Researcher: The target is an Fe2OG dioxygenase domain-containing protein from Pentapetalae.

Target sequence: MTALRYFPATEEEDNGIAPHQDGNCITFVFQDEAGGLEVCRDGVSWIPATPKPGAIVVNVGDVIQVLSNNKFKSATHRVIRPKGRSRYSYAFFYNLLGEKMVEPLLQFTEHLGELPKYRKFQYGEYMQLRMRNKSHPPENPKDVIHITHYSIN

Starting minibinder sequence: MADEFVLIIFRPEDNRVVLIGPDGEPLVRDTPDPEERLRRLRRALRDRDPEAIEEFLRELLEV

Modeller: Every structure and outcome here comes from a computed prediction of the interface, with nothing measured in a lab.

Researcher: The first round is Glu54Trp, in the binder's second helix. What happens?

Modeller: The prediction is essentially unchanged, so the parent sequence, our best design so far, keeps Glu54. The glutamate rests against target Leu105, and the larger tryptophan also reaches target Ile64. The binder shifts, gaining some contacts and losing others, including a backbone hydrogen bond to target Lys71. These changes may cancel out.

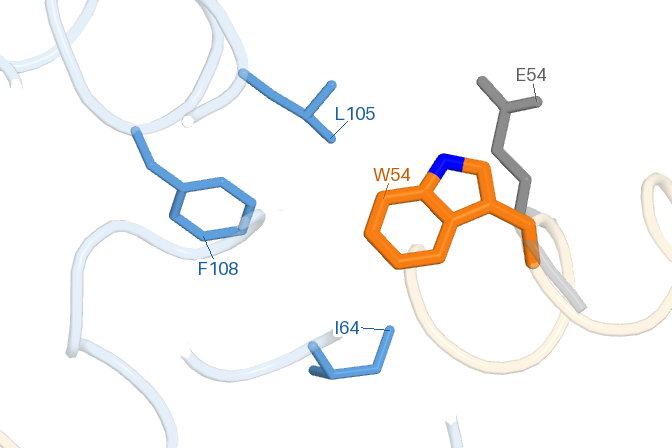
Glu54Trp near target Ile64, Leu105 and Phe108, with the old binder overlaid on the new pose, the old side chain gray, the new one orange and target residues blue. Only one of the repeated predictions is pictured each time, with dashes for its possible hydrogen bonds; a bond that most other predictions lack is treated as absent in the text.

Researcher: What about Ile9His, in the first strand?

Modeller: That is a predicted loss, and Ile9 stays. The isoleucine only grazes target Ala55 and Ile56, yet with histidine the binder cannot be placed reliably. A polar ring may suit those nonpolar neighbours poorly.

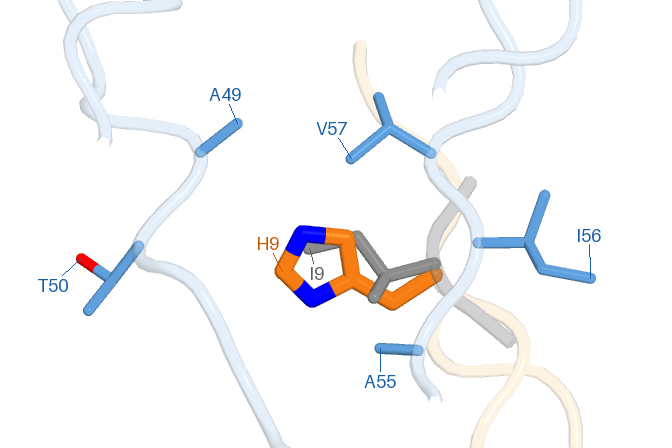
Ile9His with target Ala49, Ala55, Ile56 and Val57.

Researcher: And Ile8Met/Leu41Ser, in the first strand and first helix?

Modeller: The pair brings a large predicted loss and is dropped. Binder Ile8 pairs its backbone with target Val58 and lies against that residue and target Phe72, while binder Leu41 meets target Phe28. The variant has no dependable pose. Methionine's flexibility or serine's small, polar side chain could each weaken the packing, and this round cannot separate them.

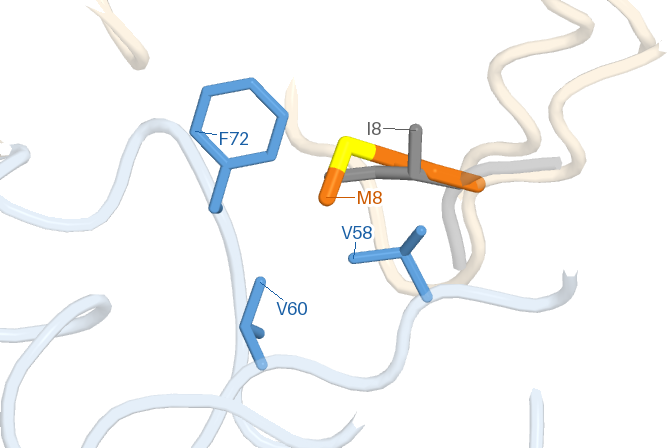
Ile8Met beside target Val58, Val60 and Phe72.

Researcher: How does Leu7Gln/Ile9Trp fare, with both mutations in the first strand?

Modeller: The predicted loss is large, so neither is kept. Binder Leu7 sits among target Val39, Ala49 and Val57, and binder Ile9 makes only light contact. With the variant's placement uncertain, the cause could be the polar glutamine, the bulky tryptophan or both.

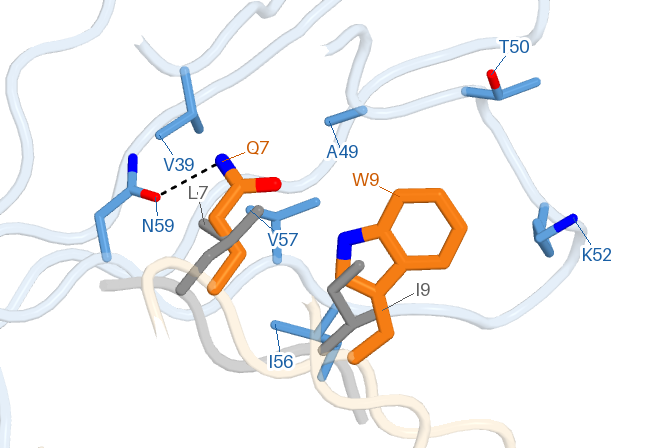
Leu7Gln/Ile9Trp with target Val39, Ala49, Ile56 and Val57.

Researcher: What does Ile8Tyr do on its own?

Modeller: It causes a large predicted loss, and the parent sequence stands. No trustworthy pose remains to compare with isoleucine's contacts at target Val58 and Phe72. Both replacements at this position remove a beta-branched side chain, a shape that favors strands, so I infer that the site prefers a compact, branched hydrophobe.

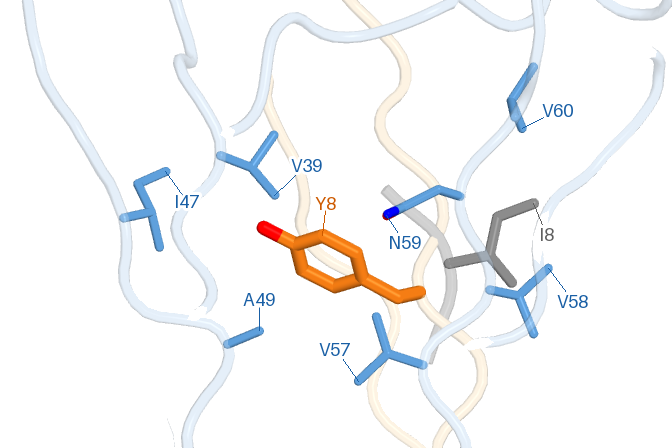
Ile8Tyr with target Val39, Ile47, Val57 and Val58.

Researcher: Further along that strand, what comes of Phe10Leu?

Modeller: There is no clear predicted change, and Phe10 remains. Leucine preserves both the backbone hydrogen bond with target Ile56 and the contact with target Val58, though binder Leu7 loses touch with target Val57. The aromatic ring appears dispensable.

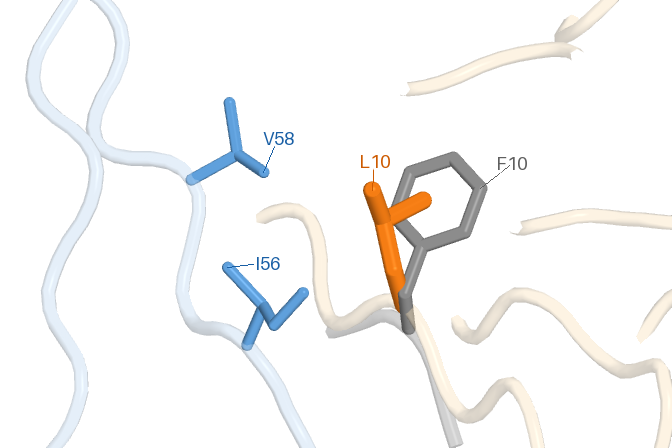
Phe10Leu next to target Ile56 and Val58.

Researcher: And Leu38His, in the first helix?

Modeller: A predicted loss rules it out. Leucine leans on target Ile56, whereas the histidine variant has no well-defined placement. The more polar side chain is plausibly a poorer partner for that hydrophobic surface.

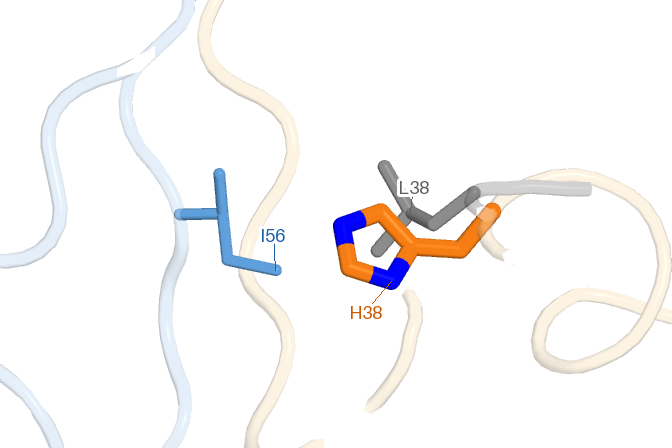
Leu38His near target Ile56, with the variant overlaid on the earlier design's pose.

Researcher: What follows from Arg11Pro, at the end of the first strand?

Modeller: It gives a predicted loss, so Arg11 stays. The arginine touches target Lys52, putting like charges close together, but replacing it with proline leaves the pose unresolved. Proline restricts the backbone and lacks an amide hydrogen, so it may disturb the strand enough to outweigh any relief from repulsion.

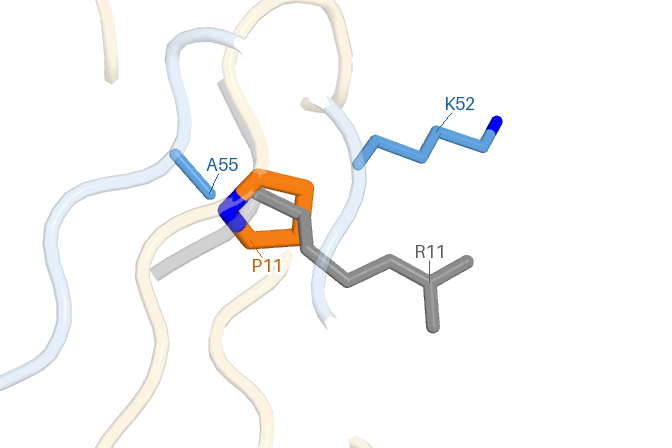
Arg11Pro alongside target Lys52 and Ala55.

Researcher: How about Phe56Met, in the second helix?

Modeller: This comes out as a predicted loss and is set aside. Phenylalanine just brushes target Ile26, and methionine finds no consistent partner. Binder Leu60 also loses target Phe72, while a contact with target Arg41 passes from binder Pro22 to Asp23. The ring may help position the helix, but its slight contact does not explain the result.

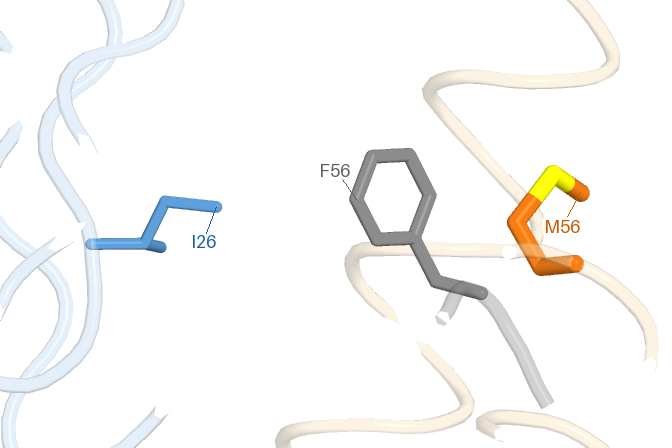
Phe56Met with target Ile26.

Researcher: What about Pro12Leu/Glu54Ala, in the loop after the first strand and in the second helix?

Modeller: Together they yield a predicted gain and enter the parent sequence. Proline hardly reaches target Gly54 and Ala55. Leucine contacts target Gly54 and Ile56 and forms a backbone hydrogen bond with that glycine, which may extend the strand pairing. Binder Ala54 retains the contact with target Leu105 and adds target Phe108, although some packing is lost elsewhere. Neither mutation is tested alone, so the credit belongs to the pair.

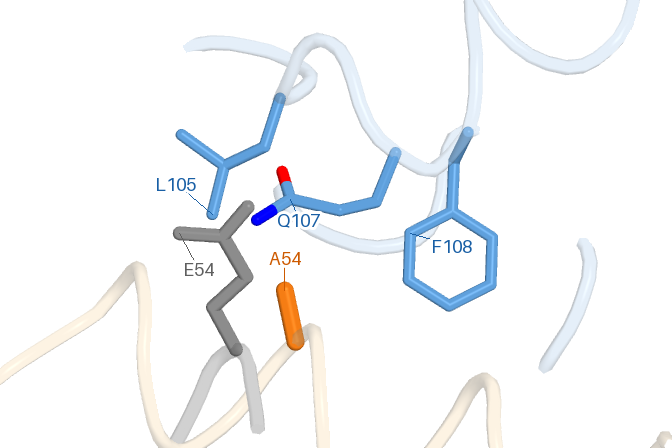
Glu54Ala near target Leu105, Gln107 and Phe108.

Researcher: On that new parent sequence, what does Pro50Tyr do at the start of the second helix?

Modeller: It produces a predicted gain and is carried forward. Proline contacts target Leu67. Tyrosine keeps that contact, reaches target Lys100 and Leu105, and hydrogen-bonds to the backbone of target Met101. Binder Ala54 gives up target Leu105 and Phe108, but a broad ring with a polar tip seems to more than compensate.

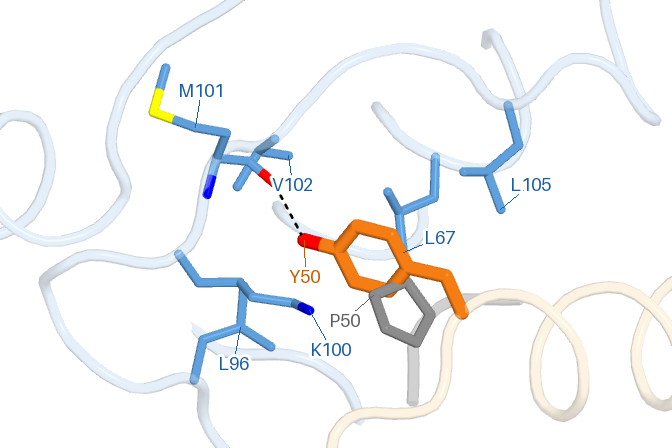
Pro50Tyr among target Leu67, Lys100, Met101 and Leu105.

Researcher: And Phe5Val, just before the first strand?

Modeller: Valine joins the parent sequence with a predicted gain. Like phenylalanine, it makes backbone hydrogen bonds with target Lys71 and Lys73 and touches target Phe72. The differences lie nearby: binder Asp3 trades a backbone hydrogen bond for a salt bridge with target Lys71, and binder Glu4 gains backbone pairing with that lysine while losing its salt bridge to target Lys73. Valine's preference for an extended backbone may help align this segment.

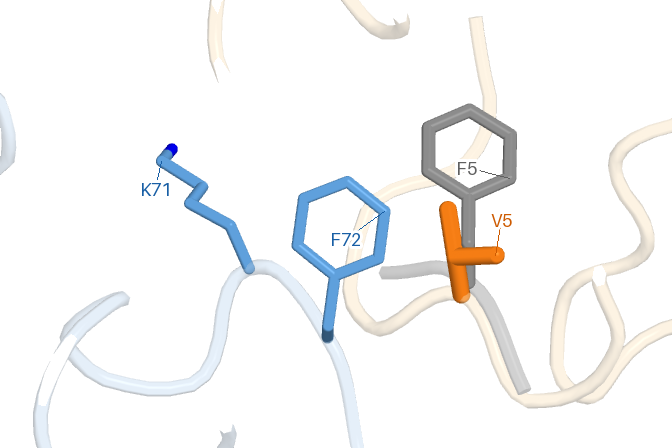
Phe5Val beside target Lys71 and Phe72.

Researcher: What is the effect of Arg48Tyr, in the loop between the helices?

Modeller: The prediction stays about level, so Arg48 is retained. Both side chains meet target Leu96 and Leu97. Tyrosine gives up arginine's hydrogen bond to the backbone of target Asn95 and picks up target Lys100, which binder Tyr50 then loses. That looks like contact redistributed without benefit.

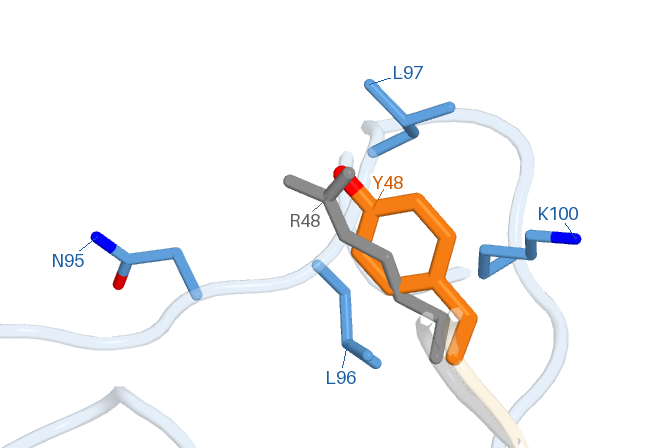
Arg48Tyr with target Asn95, Leu96, Leu97 and Lys100.

Researcher: How does Leu7Gln/Leu38Met turn out, in the first strand and first helix?

Modeller: It is a predicted loss, and both leucines stay. Glutamine keeps leucine's contact with target Val39, adds target Val57 and hydrogen-bonds to target Asn59. Methionine firms up light contacts with target Phe28 and Ile56. However, binder Val6 and Pro22 both lose target Arg41. That, or the cost of burying a polar amide, may outweigh the additions, though neither mutation can be blamed alone.

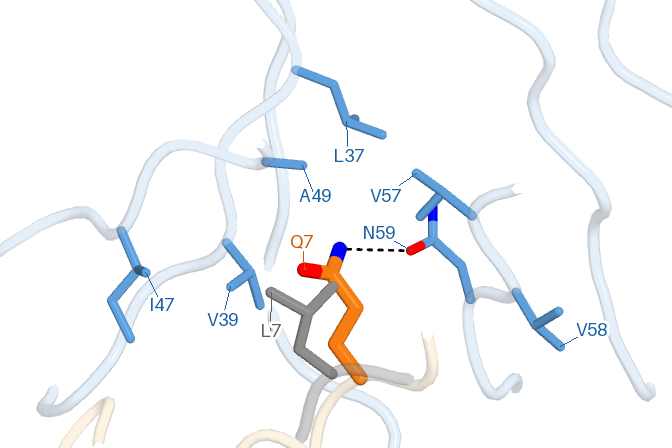
Leu7Gln among target Val39, Ala49, Val57 and Asn59.

Researcher: What about Val6Thr, in the first strand?

Modeller: The result is a predicted loss, leaving Val6 in place. Valine touches target Arg41 and Ala75, while threonine holds only the alanine. Binder Ile9 and Ile20 also lose target Ala49 and Ile47, respectively. Since the two side chains are similar in shape, the likely problem is exchanging a methyl group for a hydroxyl.

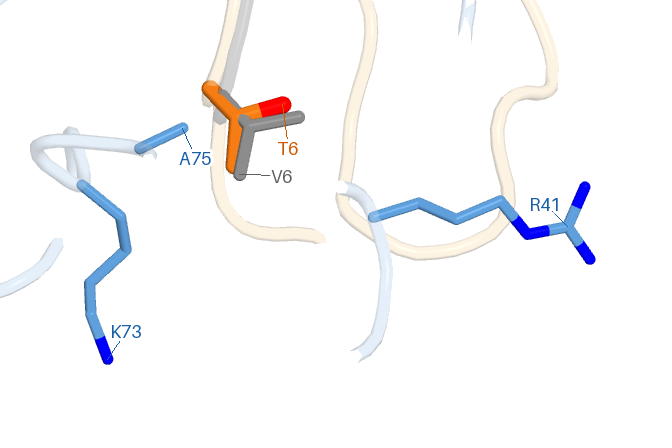
Val6Thr near target Arg41, Lys73 and Ala75.

Researcher: And Tyr50Pro, restoring the original residue in the second helix?

Modeller: A large predicted loss follows, so Tyr50 stays. Proline only skims target Leu105, without tyrosine's contacts to target Leu67 and Lys100 or its hydrogen bond to target Met101. More distant contacts go too, including binder Glu4's backbone pairing with target Lys71. This supports a role for the tyrosine as an anchor.

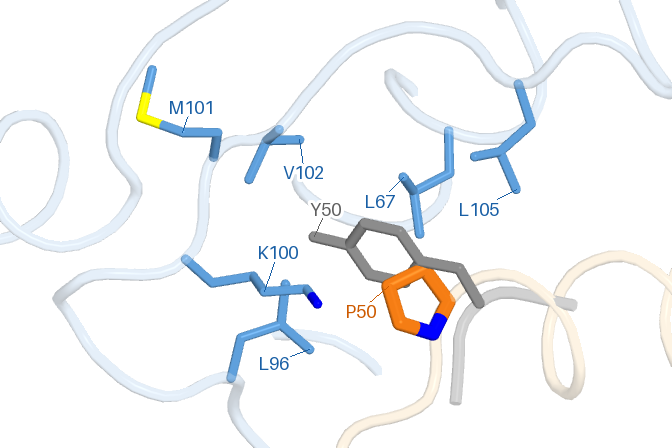
Tyr50Pro with target Leu67, Lys100, Met101 and Leu105.

Researcher: Which design is best overall?

Modeller: The one carrying Phe5Val/Pro12Leu/Pro50Tyr/Glu54Ala, which shows a large predicted gain over the start and a confidently modelled interface.

Final sequence: MADEVVLIIFRLEDNRVVLIGPDGEPLVRDTPDPEERLRRLRRALRDRDYEAIAEFLRELLEV

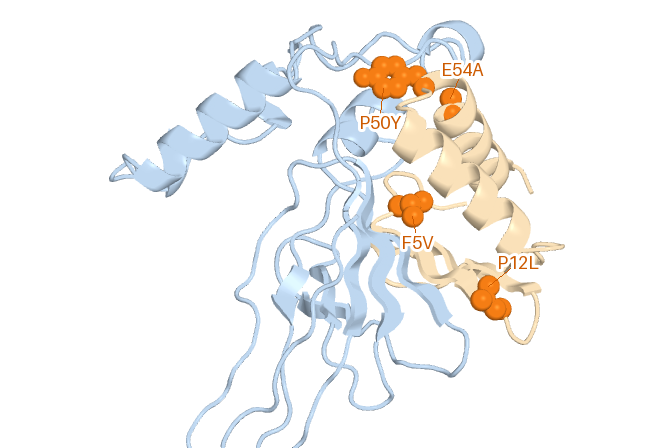
The final complex, with the target pale blue, the binder pale orange and the side chains changed by Phe5Val/Pro12Leu/Pro50Tyr/Glu54Ala as orange spheres.

Researcher: So what does this target want from a binder?

Modeller: The predictions favor an extended segment whose backbone pairs with the target: binder positions 4 and 5 with target Lys71 and Lys73, and binder positions 8, 10 and 12 with target Val58, Ile56 and Gly54. Valine suits binder positions 5 and 6, isoleucine suits 8 and 9, and either phenylalanine or leucine serves at 10. Leucine is favored at 7 and 12, and alanine at 54, though only on evidence from paired mutations.

The helices supply hydrophobic packing, with binder Leu41 and Leu45 against target Ile26 and Phe28, and binder Leu57, Leu60 and Leu61 around target Phe72. The best-supported side chain is tyrosine at binder position 50, which combines ring packing with a hydrogen bond to the target backbone.

In the binder, the predictions disfavor polar replacements at 6, 9 and 38, tyrosine at 8, methionine at 56, and proline at 11 or 50. They also suggest judging each new contact by what it displaces elsewhere in the interface.